# Nanobody against a DUF6314 family protein: the interface, variant by variant

## The two sequences

The target is a DUF6314 family protein from Rhodobacterales; "DUF" marks a domain of unknown function. The binder is a nanobody (VHH). Residues in both chains are numbered sequentially from the first one shown.

Target: MSAFQGRWLFRRQVCDSNGVVTARAEGTLSFTPDRDGLEAMEISDLRLPGQAPIRGERRTLWRQDGAGIAVFFGDGRPFHRFDPSAEQPGARHDCAPDLYRVIYDFSAWPIWSSCWRVTGPRKDYVMRSRHARDSAALASDGESGQDKKNRQETWEWPEQ

Parent at the start: QVQLQESGGGLVQAGGSLRLSCAASGSTVEPTKMGWYRQAPGKLRELVAAIHKEDLKLYADSVKGRFTISRDNAKNTVYLQMNSLKAEDTAVYYCNAEIVKNDRLYSYWGQGTQVTVSS

Nothing here has been tested at the bench: the structures are models, and every statement about binding is a model's prediction.

## The site

The target offers a mixed surface. Strand residues such as I54, F73, C95 and Y100 bring apolar and aromatic patches, while charged side chains of both signs, including E57, R58, D75, R77 and R122, lie among them. P97 and R122 sit in loops.

In the starting model, the binder meets this surface mainly through CDR2. K57 and Y59 of the binder pair backbone to backbone with the target's E57 and R55. CDR3 adds contacts around the target's P121 and R122.

Each variant below is built on the parent, the best design so far, and is compared with it.

## The middle of CDR2, and the end of CDR3

The first variant carries L56N, in CDR2. Set against the parent, its predicted binding to the target is far inferior. In the parent, L56 packs on the target's R58. N56 makes only slight contact with E57 and R58. The likely reason is that asparagine is smaller and more polar than leucine, so it covers less of the arginine side chain. The parent is unchanged.

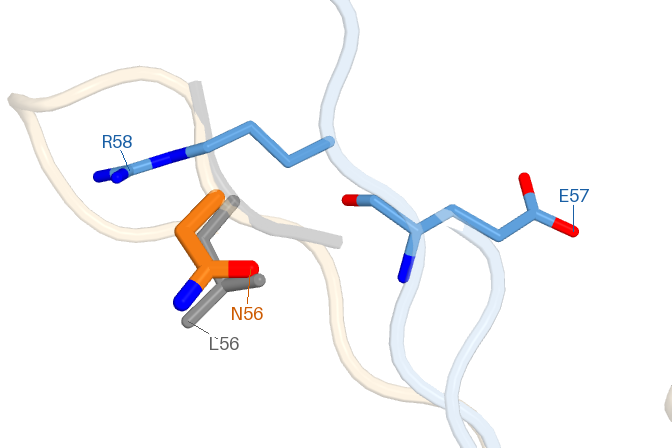
Close-up of L56N, with the old side chain in gray, the new one in orange and the target's E57 and R58 in blue. Throughout, dashed lines are the polar contacts of just the one model drawn; the description keeps to bonds found in a majority of the models.

The next variant combines two mutations, E54V in CDR2 and S107D in CDR3. In simulations of the complex with the target, it is predicted to bind more favorably than the parent. Residue 54 keeps its backbone H-bond to the target's R58 and its packing on F73 and C95, and as valine it also packs on Y100. At 107, serine has no steady contact, whereas aspartate forms a salt bridge with R122. Elsewhere in the binder, H52 gains an H-bond to K123 and V100 packs on P97. An apolar side chain suits the patch around residue 54, and an acid suits an arginine, but the two mutations arrive together and their shares can't be separated. Both are carried forward into the new parent.

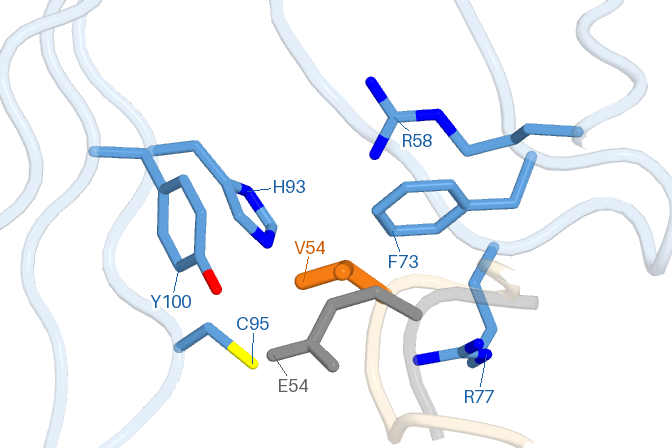
Close-up of E54V, with the target's R58, F73, R77, H93, C95 and Y100.

Two neighbors in CDR2 change in the next variant, D55N and L56Y. Its predicted affinity shows a large loss. In the parent, the side chain of D55 packs on F73 and forms an H-bond to the backbone of G74, although it also sits near the like charge of D75. N55 keeps only the packing on F73. Y56, by contrast, gains contacts: it H-bonds to E42 and S44 and packs on G56, E57 and R58. The binder's K64 also comes close to the like charge of R55. The lost bond to G74 may be part of the cost, but the pair doesn't show which mutation does the harm. It does show that a longer list of contacts need not mean better predicted binding. The parent stays.

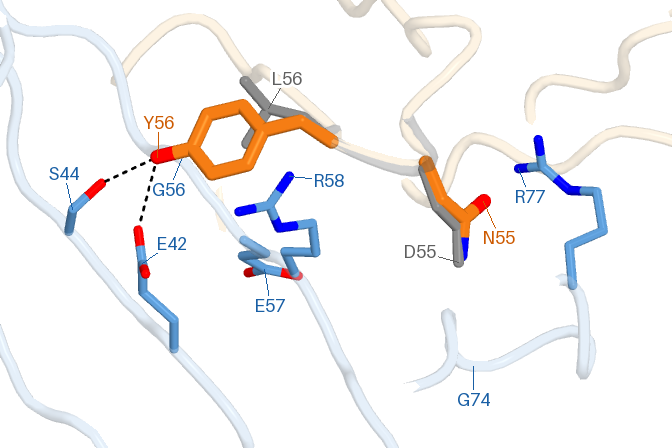
Close-up of D55N and L56Y, with the target's E42, S44, G56, E57, R58, G74 and R77.

## CDR3, and the end of CDR2

K101R swaps one basic residue for another in CDR3. It leaves the binder's predicted hold on the target about as it was. Neither K101 nor R101 has a steady contact with the target, and the charge is kept, so little change is unsurprising. The mutation is not adopted.

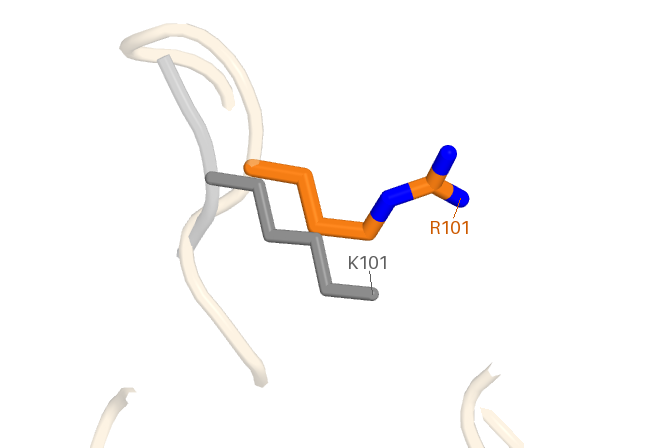
Close-up of K101R, where no target residue is close enough to be drawn.

Y59F removes a hydroxyl group at the end of CDR2. Set against the parent, the variant's predicted binding is nearly indistinguishable. Both side chains pack on the target's E57, and both residues keep the backbone pairing with R55. The tyrosine hydroxyl has no listed contact of its own, which fits the result. An H-bond from the binder's N73 to D75 disappears in this model, without a visible penalty. The parent keeps its tyrosine.

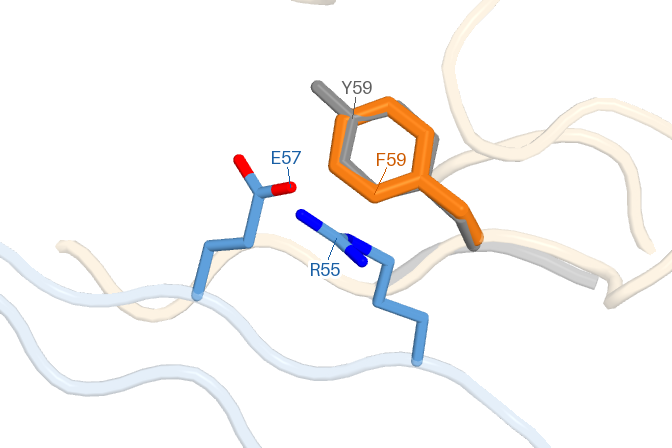
Close-up of Y59F, with the target's R55 and E57.

Y59D puts an acid at the same position. In simulations of the complex, this variant is predicted to bind far less favorably than the parent. The model no longer places the binder with confidence, so there are no new contacts to read. A plausible reason is that aspartate loses the aromatic ring and brings a negative charge toward the target's E57. Phenylalanine, which keeps the ring and adds no charge, is tolerated at this position. The parent is unchanged.

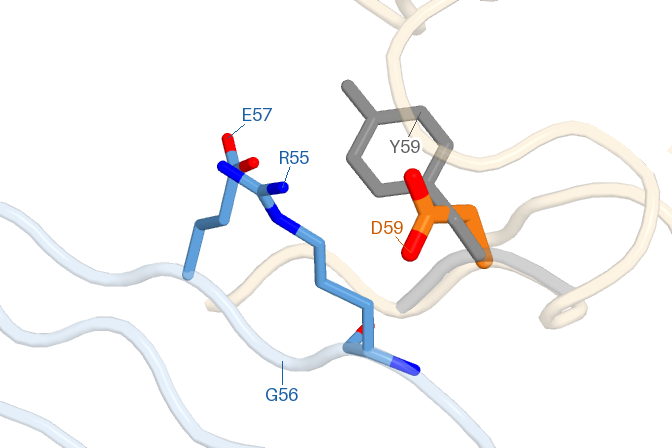
Close-up of Y59D, with the variant laid onto the earlier design's pose and the target's R55, G56 and E57 drawn.

## The start of CDR2, and CDR3 again

H52T replaces an aromatic, H-bonding side chain with a small polar one. The predicted affinity shows a plain gain. On paper this is a surprise: H52 has an H-bond to the target's K123, while T52 has no steady contact. The one listed gain lies elsewhere, where the binder's D103 now packs on P121. The contacts don't really explain the improvement. They suggest only that the bond to K123 is dispensable. H52T joins the parent.

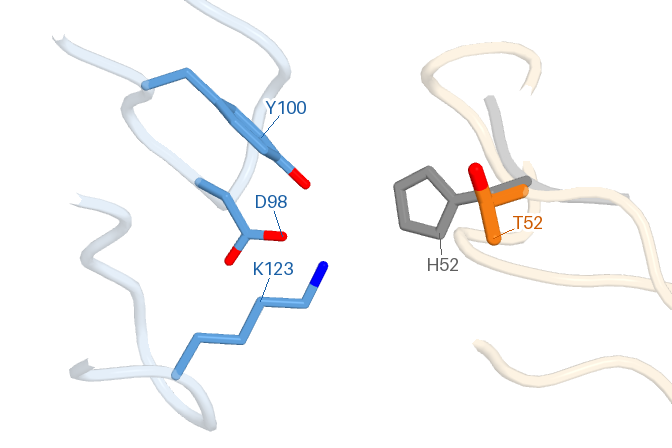
Close-up of H52T, with the target's D98, Y100 and K123.

R104K is another exchange of basic residues in CDR3. The variant's predicted hold on the target is about the same as the parent's. Neither side chain has a steady contact, and the positive charge remains. The parent keeps R104.

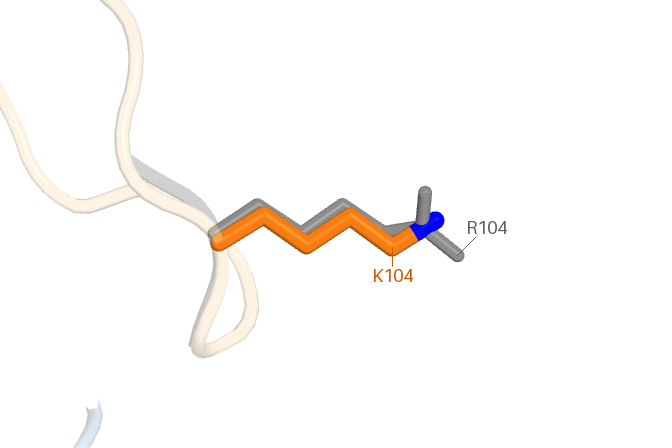
Close-up of R104K, where no target residue is close enough to be drawn.

## Two leucines, in CDR2 and CDR3

L58G strips the side chain from a CDR2 residue. Set against the parent, its predicted binding is far inferior, and the model finds no pose it can trust. In the parent, L58 packs on the target's I54, an apolar pairing. Glycine has no side chain to fill that place, which probably accounts for much of the loss. The parent is unchanged.

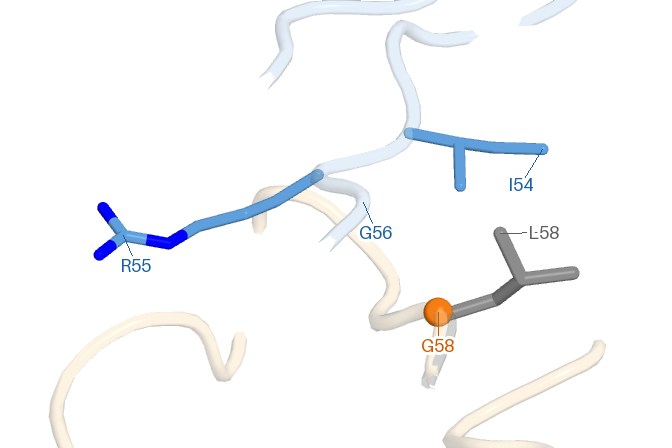
Close-up of L58G, with the variant laid onto the earlier design's pose and the target's I54, R55 and G56 drawn.

L105M, in CDR3, exchanges two apolar side chains of similar size. In simulations, the variant is predicted to bind about as favorably as the parent. L105 and M105 both pack on the target's R122, so the contact survives the swap. The mutation is not adopted.

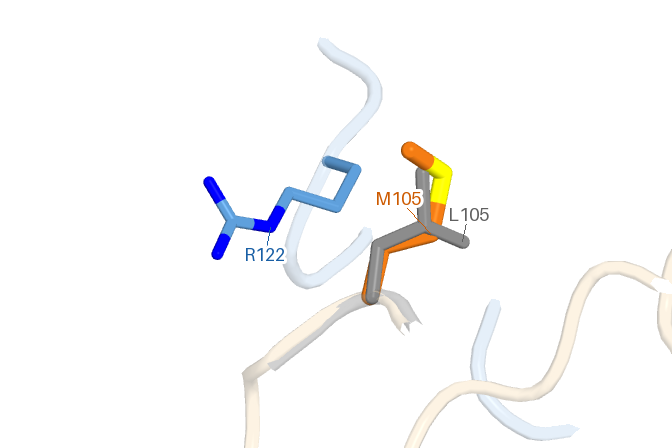
Close-up of L105M, with the target's R122.

## CDR1 at P97, and CDR2 once more

T32P alters a CDR1 residue that lies against the target's P97. The predicted affinity shows a plain loss. Threonine and proline both pack on P97, so the contacts leave the result unexplained. Proline does restrict the backbone, and a strained loop is one possibility. The parent keeps T32.

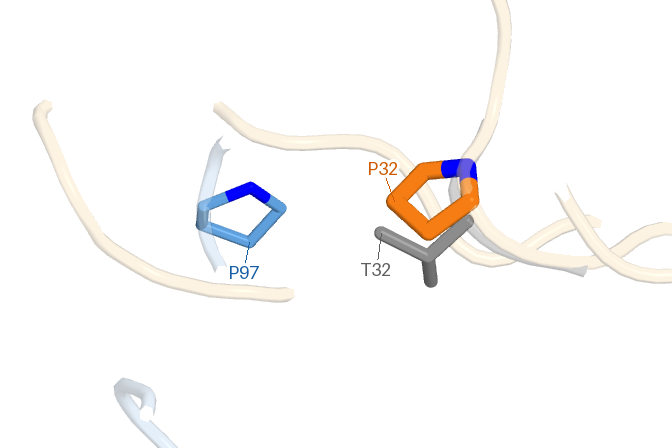
Close-up of T32P, with the target's P97.

The next variant pairs L58Q in CDR2 with D103N in CDR3. It leaves the predicted hold much looser than the parent's, and the whole pose shifts. L58 gives up its packing on I54 and D103 its packing on P121, while neither replacement makes a steady contact. The binder's T32 also leaves P97, and N73 loses its H-bond to D75. Polar glutamine is a poor match for I54, in line with the result for L58G, but D103N is never tried alone and may contribute. The parent stays.

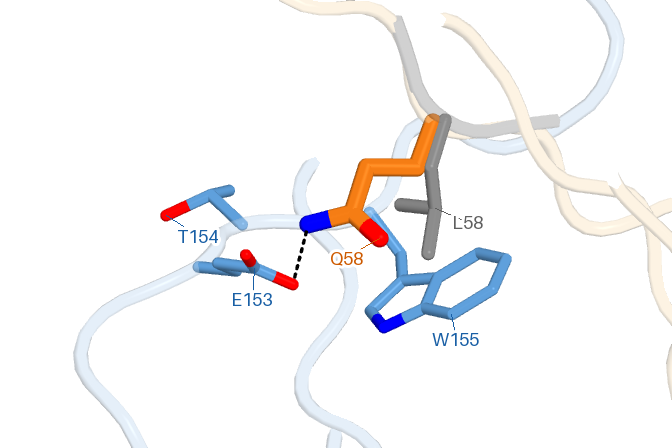
Close-up of L58Q, with the old binder laid onto the new pose and the target's E153, T154 and W155 drawn.

D55R reverses the charge at a position changed earlier only in company. Set against the parent, its predicted binding is far inferior, with no reliable pose. D55 packs on F73 in the parent and sits close to the like charge of D75. Arginine should relieve that repulsion, yet the prediction collapses. Its much larger side chain may simply not fit here. The parent keeps D55.

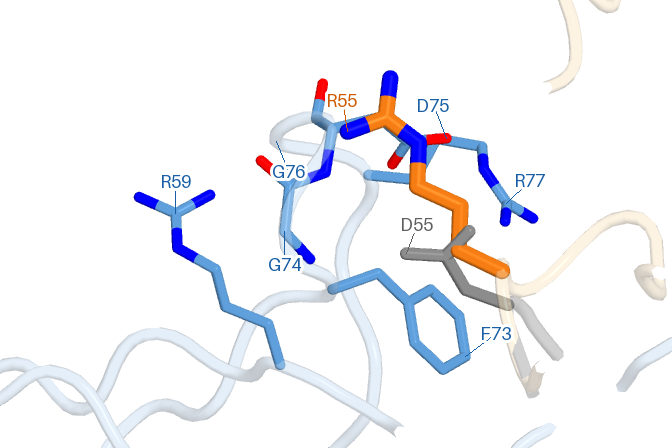
Close-up of D55R, with the variant laid onto the earlier design's pose and the target's R59, F73, G74, D75, G76 and R77 drawn.

K53N shortens a CDR2 side chain and removes its charge. In simulations, the variant is predicted to bind about as favorably as the parent. Residue 53 keeps its backbone H-bond to R77 and its packing on C95. Only the lysine side chain's H-bond to the backbone of A96 is lost, so that bond appears to add little. The mutation is not adopted.

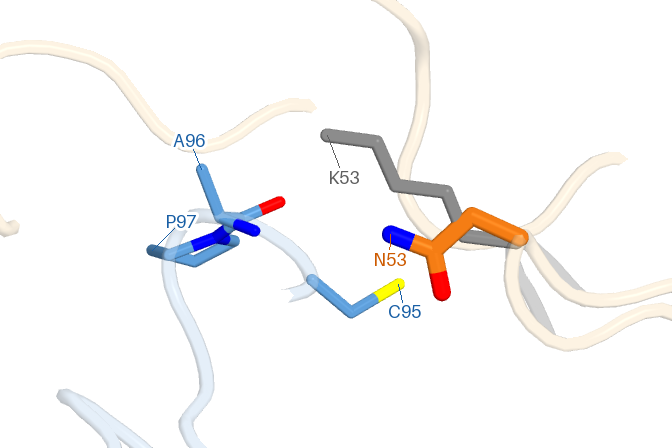
Close-up of K53N, with the target's C95, A96 and P97.

## CDR1 beside R77

E30I replaces an acid with an apolar side chain in CDR1. The predicted affinity shows a plain gain. E30 has no steady contact, whereas I30 packs on the target's R77, probably against the apolar part of that side chain. Other contacts shift too: the binder's L56 packs on G56, E98 forms a salt bridge with R122, and L105 gains a backbone H-bond to R122. D103 loses its packing on P121. E30I is carried forward.

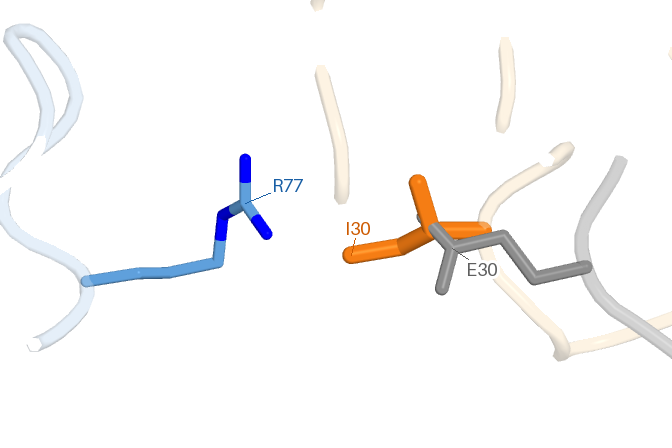
Close-up of E30I, with the target's R77.

## The final design

The best design overall carries E30I, H52T, E54V and S107D. Its predicted binding is far better than that of the starting nanobody, and its modelled interface is confident.

Final design: QVQLQESGGGLVQAGGSLRLSCAASGSTVIPTKMGWYRQAPGKLRELVAAITKVDLKLYADSVKGRFTISRDNAKNTVYLQMNSLKAEDTAVYYCNAEIVKNDRLYDYWGQGTQVTVSS

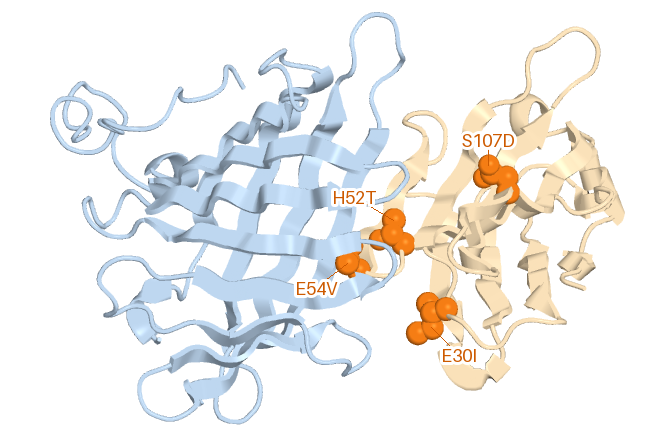
The whole final complex, with the target in pale blue, the binder in pale orange and the side chains that differ from the start as orange spheres.

## What this target wants from a binder

The predictions favor a CDR2 that lies along the target's strands with apolar and aromatic side chains. Position 58 needs an apolar group against I54; glycine fails there, and glutamine fails in company with D103N. Position 59 needs an aromatic ring, with or without its hydroxyl, and not an acid. Position 56 favors leucine over asparagine, while tyrosine remains unresolved because it is tried only beside D55N. Aspartate is the safest choice at 55: arginine fails alone, and asparagine fails in the same pair as that tyrosine.

Around this core, the predictions favor isoleucine at 30, against R77, and threonine at 52, for reasons the contacts don't show. Valine at 54 and aspartate at 107, facing R122, look favorable as a pair. Threonine is preferred to proline at 32. Leucine and methionine serve equally at 105, and position 53 tolerates the loss of its lysine. Lysine and arginine are interchangeable at 101 and 104, where other kinds of side chain remain untested.